The target is a YgjP-like metallopeptidase domain-containing protein from Bifidobacteriaceae. Its binding site is an arginine-rich surface made mostly of strands and loops, which a 92-residue minibinder meets chiefly through its second and third helices. All structures and binding effects described here are computed, and none has been measured in a laboratory.

Target sequence: MVEERLVVGPVEVFVTRRRGNRNMYLRVKPPRGRVEVSAPMRASKRSIADFVRSRAEWIHHQREVLLAQGVLLQREILLQGDINQQGNLFQQGESLLQGEGAFNQDRPRLIPVTVWDSRTREEAKTNLRPRVEGILATYRQTIGRQPEMITFRAMTSRWGSCTPATGRIRINLALAAVPDPLVEYVAVHELTHLYERGHGKNFRDRMDLYLPDWRSRRRELNQYSIY

Starting binder sequence: GFEELEKKYGFNRESLDDFLKGILKKFQDQYDEFEKEGNKKASKKMVKLMKKYEDYMDEVDELGLKANLKEVKKTLKAFYKAFEKIKKEAAQ

Predicted structure:
Amino acid sequence: MVEERLVVGPVEVFVTRRRGNRNMYLRVKPPRGRVEVSAPMRASKRSIADFVRSRAEWIHHQREVLLAQGVLLQREILLQGDINQQGNLFQQGESLLQGEGAFNQDRPRLIPVTVWDSRTREEAKTNLRPRVEGILATYRQTIGRQPEMITFRAMTSRWGSCTPATGRIRINLALAAVPDPLVEYVAVHELTHLYERGHGKNFRDRMDLYLPDWRSRRRELNQYSIY
Amino acid sequence: GFEELEKKYGFNRESLDDFLKGILKKFQDQYDEFEKEGNKKASKKMVKLMKKYEDYMDEVDELGLKANLKEVKKTLKAFYKAFEKIKKEAAQ
């Protein structure tokens, strides 16, 4: 596998081109914060450089999270909720607001630095399960439908998902690191998909009913990186 | 079929999550078509398949980097074959 080296401003970037990749993946690798991009074969050096440049603040944030999380991940995952409530080490990532126009066929994916092994997965699940179960209990009467099952996964591109046909909901393990109101937003969002598949007017009307301030919670959650 | 998904998403450690979700989306879309057609028998078969598939997705996630991609691909092909069988039976 051939690895290309690019320099984008102050950042050294190592690019691997993979047949079959449709998306461009950017990650900051432990232990030293090496910036790596996995790209489609057809991605130009210019499009890769533009993407990296547009994410310079995100890369910086990930390097700082990596340093802190390397220390915290081993012993502090259960405290991340409290730390986050107090304006802690998990800084808000810059919003991924741009429409990804630098590469017109694929959406770049940002891979968070959180390293999921069996210990860190279990710690995050232990943190999240009672929080999510409490939220489900709170909304049992209001929303009406209950999920068939809730599972917790290390997702790379979303905070949660719902499979309406099976009634199953998946919650991102990275939510262990965010405050309860944001976990509530994600849970209610996915519960609403038991009724509405898309994010159209009917979905928004239900969200307005269930969680009137959901838009401000979504904006706040967008300041967090998916870990 | 399955080979189209391989071309669309790729099949490696980085794309595995997208690939798994892509299959689930295909299953969900087909379930929706059966529901629109009023084909309750096929819809029920799809739900049973999708539940088993979701259980498998959880197993793969629990294994993380320890997941054997060759074995995962083999199992995904089996799920996709079962999916195609449901479609074929519904078409007769």

Every mutation is in the binder, and each variant is built on and compared with the best design so far.

D61S alters a helix 3 aspartate that forms a salt bridge with target R121, rests against R153 and hydrogen-bonds to the backbone of A154. With D61S, the predicted affinity stays where it was. Serine loses the salt bridge and the A154 bond but keeps the R153 contact and a backbone hydrogen bond with R121, suggesting that the charge is dispensable. The starting design is retained.

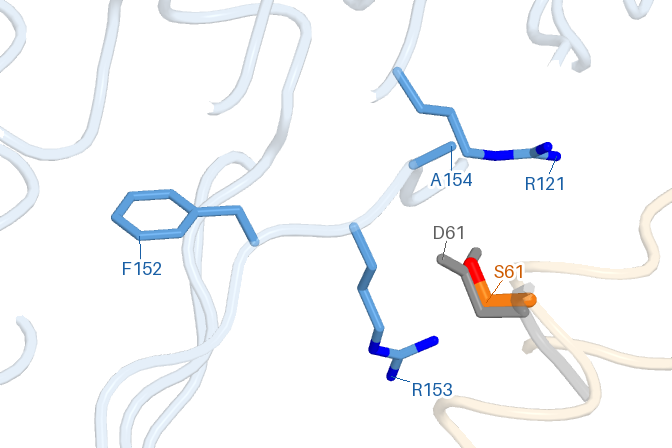
D61S near target R121, R153 and A154, with the old side chain in gray, the new one in orange and target residues in blue. Here and below, any dashes link polar atoms that lie close in one sampled model; the text follows the consensus of the predictions, so the two can differ.

Y9Q replaces a helix 1 tyrosine that only grazes target G20. The variant is predicted to perform better than the starting design and is carried forward. Q9 has no lasting target contact, so the benefit may be indirect: binder D17 gains a hydrogen bond to the backbone of target T156, and binder K21 settles against target R158.

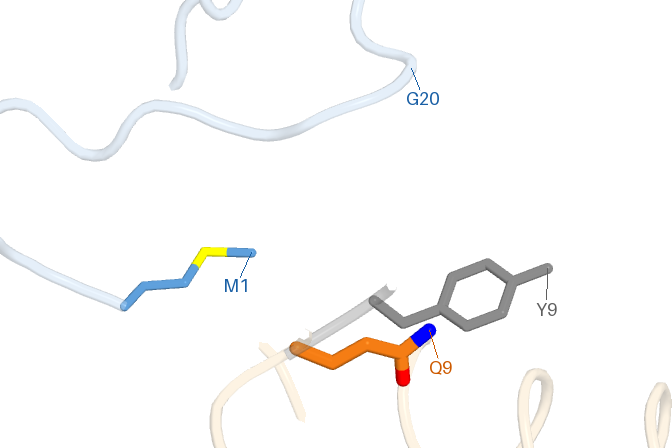
Y9Q, shown with target M1 and G20.

K21E and L65P change a helix 2 lysine lying against the like-charged target R158 and a loop leucine with no regular partner. If the binder takes both mutations, its complex is expected to form more readily, and both are kept. E21 forms salt bridges with target R153 and R170, hydrogen-bonds to S161 and stays against R158, while P65 makes no persistent contact in this model. Replacing repulsion with attraction is a plausible explanation, although neither mutation is tested alone.

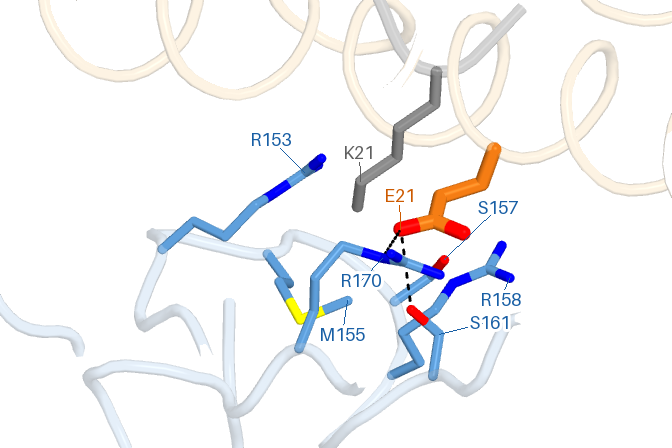
K21E among target R153, R158, S161 and R170.

Q9Y restores tyrosine in place of a glutamine that has no stable contact with the target. The calculation returns essentially no change in affinity, and Q9 stays. The tyrosine merely brushes target Y25. The contacts do not explain why the earlier advantage of glutamine is absent in this background.

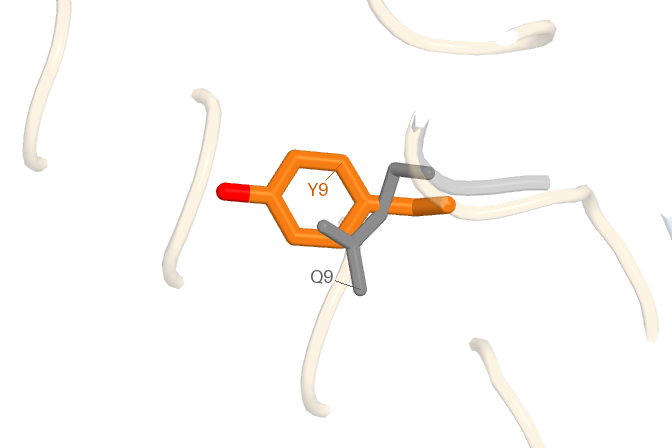
Q9Y, with no target residue close enough to be drawn.

E54M replaces a helix 3 glutamate that hydrogen-bonds to target T163 and T166 and forms salt bridges with R168 and R170. With E54M, the modelled affinity holds about steady, and E54 is retained. Methionine lies against the same residues without the polar bonds, so its packing may compensate for their loss.

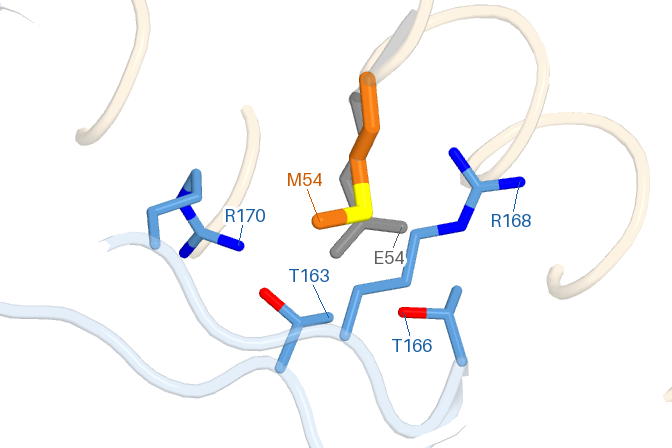
E54M beside target T163, T166, R168 and R170.

E54Y and E62Q change that same glutamate together with another, which forms a salt bridge with target K125. This variant is predicted to perform far worse than the best design so far and is set aside. No reliable bound arrangement emerges, so its contacts cannot be read. The tyrosine ring may be too bulky for the site, but the loss of charge at binder position 62 could also contribute.

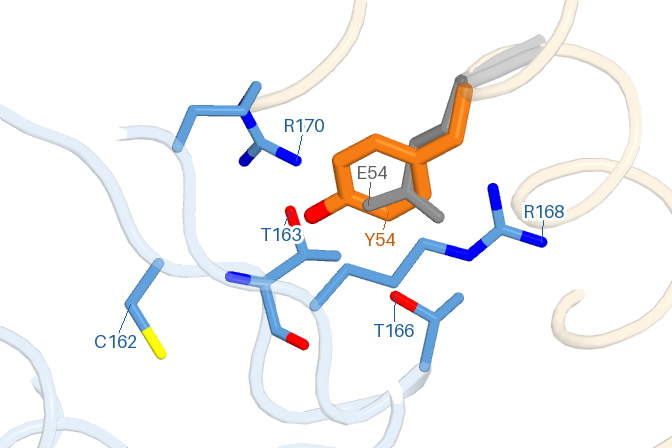
E54Y, with the variant laid onto the earlier design's pose near target T163, T166, R168 and R170.

E54Q removes the charge that pairs with target R168 and R170 while preserving the side chain's shape. The complex is expected to form about as readily, and E54 again stays. Glutamine keeps the hydrogen bonds to target T163 and T166 and still leans on R168, which implies that salt bridges from this position are not essential.

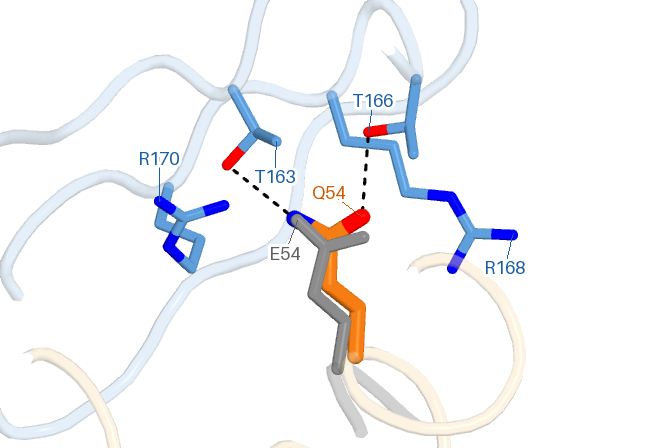
E54Q next to target T163, T166, R168 and R170.

E6D and D61E shorten a helix 1 residue with no consistent target contact and lengthen the aspartate beside target R121, R153 and A154. The computed result is no appreciable change in affinity, and neither is kept. D6 remains unengaged, while E61 preserves the aspartate's interactions and adds packing against target A154. Elsewhere, binder E21 loses its salt bridge to target R153, so small gains and losses may cancel.

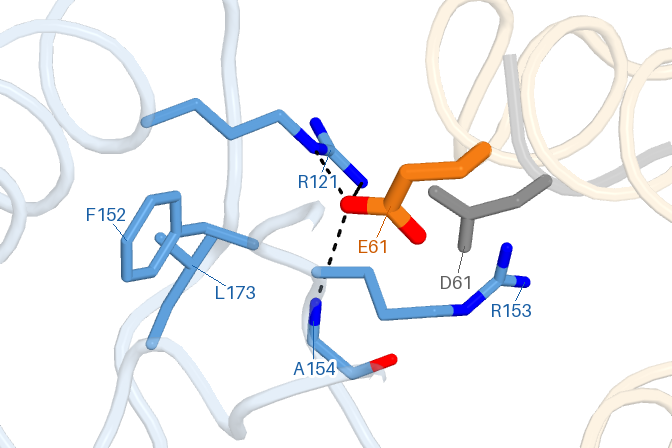
D61E with target R121, R153 and A154.

D18T replaces a helix 2 aspartate that hydrogen-bonds to target S157 and pairs with R158. With this mutation, the predicted affinity remains much the same, and D18 is retained. The binder shifts on the target, and threonine keeps the S157 bond without the salt bridge, which therefore appears expendable.

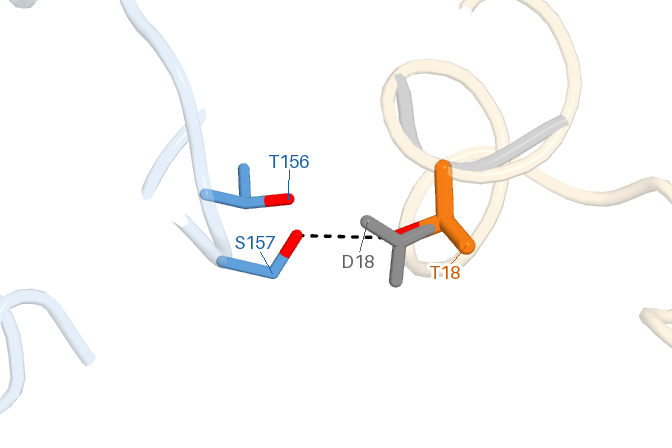
D18T near target T156 and S157, with the old binder laid onto the new pose.

Q28E and K87I are made together. Binder Q28, in helix 2, sits against target P164, A165 and R197 and hydrogen-bonds to the A165 backbone, whereas binder K87, in helix 4, has no steady partner. The variant performs worse in the prediction than the best design so far and is dropped. E28 touches only target T163, binder M50 loses contact with target A165, and I87 remains unengaged. Glutamate lacks the amide that can donate a hydrogen bond to a backbone carbonyl, which may explain the loss, though an effect of K87I cannot be excluded.

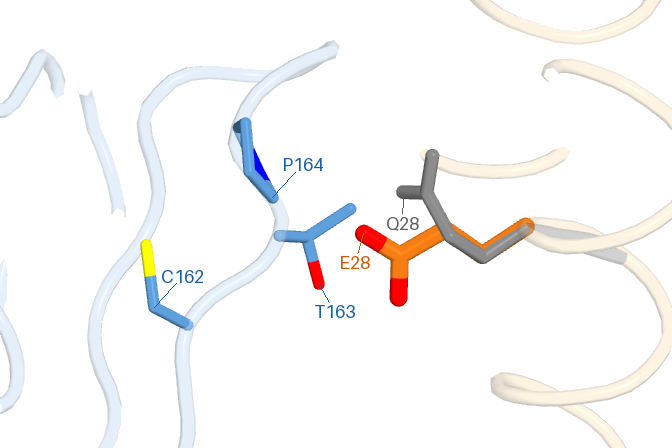
Q28E near target C162, T163 and P164, with the old binder laid onto the new pose.

E6N and F11D alter residues in helix 1 and the following loop, neither in sustained contact with the target. If the binder takes both, its complex is predicted to form as readily as before, and neither is adopted. The binder sits in a different pose, with D11 making a backbone hydrogen bond to target R32 and N6 still unpaired. The new arrangement seems to offer no net advantage.

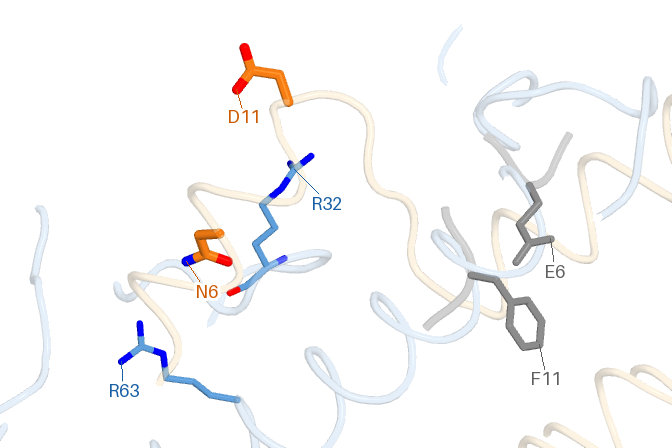
E6N and F11D with target R32 and R63, the old binder laid onto the new pose.

D17L and E21Q remove neighbouring charges from helix 2. Binder D17 pairs with target R153, touches M155 and hydrogen-bonds to the T156 backbone, while binder E21 engages target R153, R158, S161 and R170. The calculation gives a loss in affinity, and the pair is discarded. L17 only skims target A154, and Q21 has faint contact with target R158, S161 and R170. The likely cost is that polar bonds disappear without close packing to replace them, but each mutation's share is unknown.

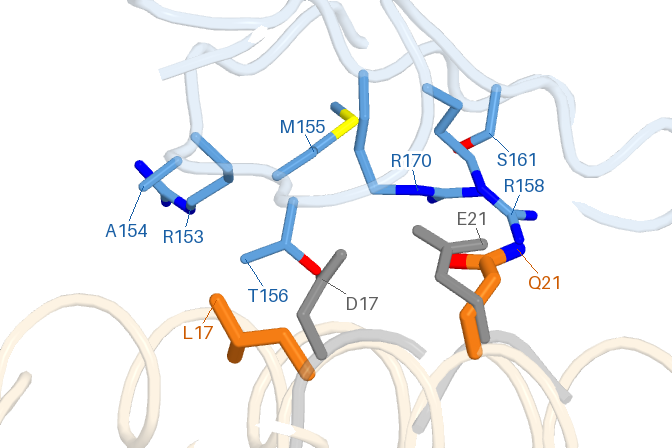
D17L and E21Q among target R153, A154, R158, S161 and R170.

E54D shortens the glutamate that reaches target T163, T166, R168 and R170. With E54D, the computed affinity is about unchanged, and glutamate is retained. Aspartate keeps the threonine hydrogen bonds and the R170 salt bridge while losing the bridge to R168, so a shorter reach appears sufficient.

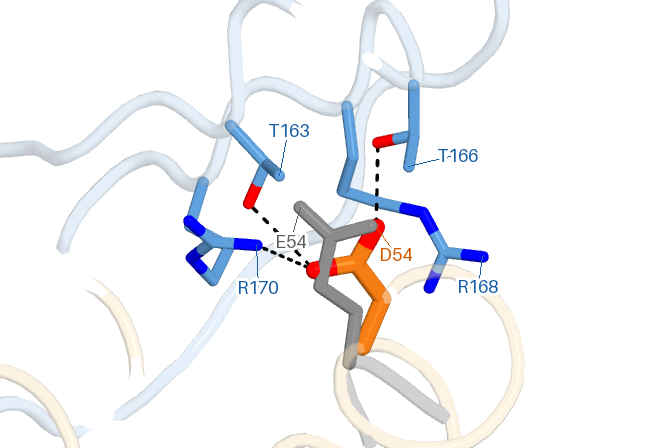
E54D near target T163, T166, R168 and R170, with the old binder laid onto the new pose.

E21F puts an aromatic ring in place of the glutamate that pairs with target R153 and R170, touches R158 and hydrogen-bonds to S161. The variant is predicted to outperform the best design so far and is carried forward. F21 nestles among target R153, M155, R158, S161 and R170. Target R153 also gains a backbone hydrogen bond with binder M57 and a salt bridge with binder D58. Aromatic rings can stack on arginine and pack well with methionine, and such contacts probably outweigh the lost polar bonds.

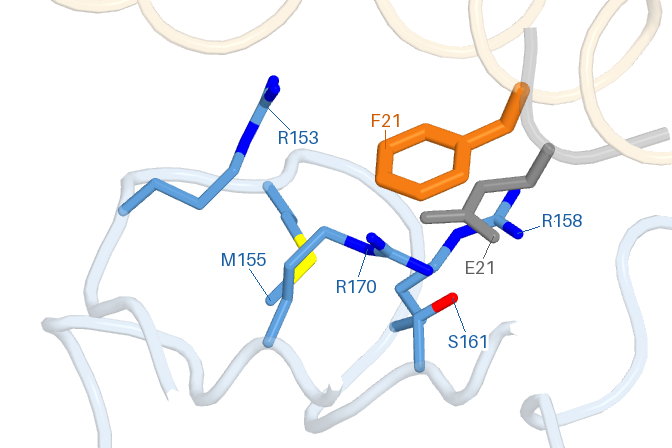
E21F among target R153, M155, R158, S161 and R170.

F21E and V47L remove the ring from that cluster and enlarge a helix 3 valine that touches target A165. With both mutations, the complex is expected to form less readily, so F21 and V47 stay. The pose shifts, E21 recovers its earlier bonds, and L47 reaches target A165 and T166, while the bonds from binder M57 and D58 to target R153 disappear. The result agrees with the preference for phenylalanine seen in isolation, although V47L may also play a part.

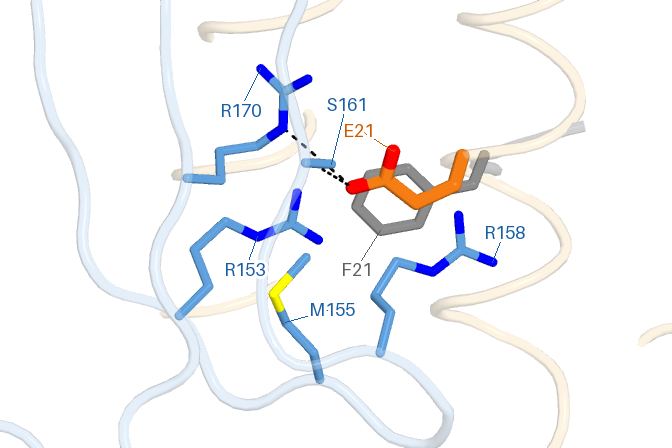
F21E with target R153, M155, R158, S161 and R170.

M46L exchanges a helix 3 methionine that has no persistent target contact. The prediction shows no real change in affinity, and M46 is retained. Leucine likewise stays out of the interface, which probably accounts for the result.

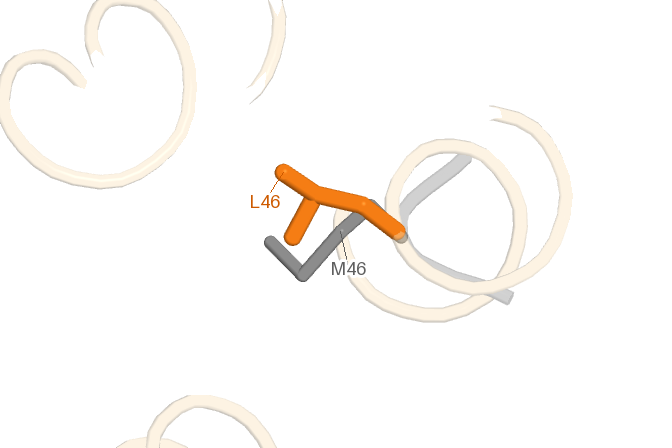
M46L, with no target residue near enough to be shown.

The best design overall is the E21F variant, which differs from the start by Y9Q, K21F and L65P. It is predicted to bind far better than the starting design, and its interface is modelled with confidence.

Final binder sequence: GFEELEKKQGFNRESLDDFLFGILKKFQDQYDEFEKEGNKKASKKMVKLMKKYEDYMDEVDELGPKANLKEVKKTLKAFYKAFEKIKKEAAQ

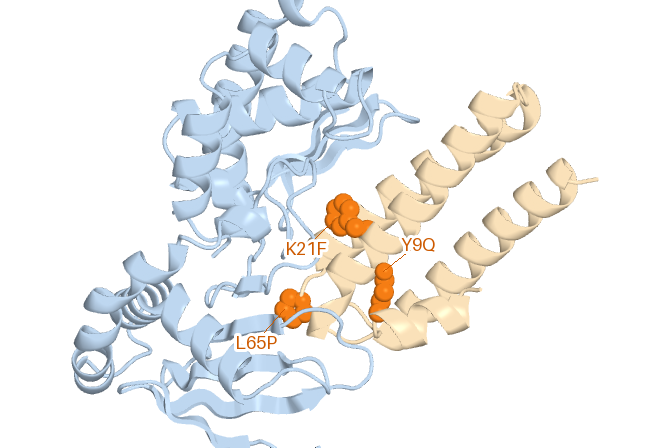
The whole final complex, with the target in pale blue, the binder in pale orange and the side chains that differ from the start as orange spheres.

The predictions favor a binder whose second and third helices present an aromatic residue surrounded by acidic ones. At binder position 21, which faces target M155 and the arginines around it, phenylalanine is preferred to glutamate, while lysine and glutamine fare worse than glutamate in comparisons that include a second mutation. Binder D17, D18, D32, E54, D55, D58, D61 and E62 supply the salt bridges, although the charge at 18, 54 or 61 can be removed individually at little predicted cost. Around target A165, the favored design uses glutamine at binder position 28 to bond to the backbone, with Y31, V47 and M50 providing hydrophobic contact. It also retains P65, which touches target V115 in the final model, and Q9, whose benefit appears to depend on the background.

Binder position 54 accepts glutamate, aspartate, glutamine or methionine, and position 61 accepts aspartate, glutamate or serine. The predictions argue most strongly against tyrosine at 54 combined with glutamine at 62. They also disfavor Q28E with K87I, D17L with E21Q, and trading the aromatic ring at position 21 back for an acid.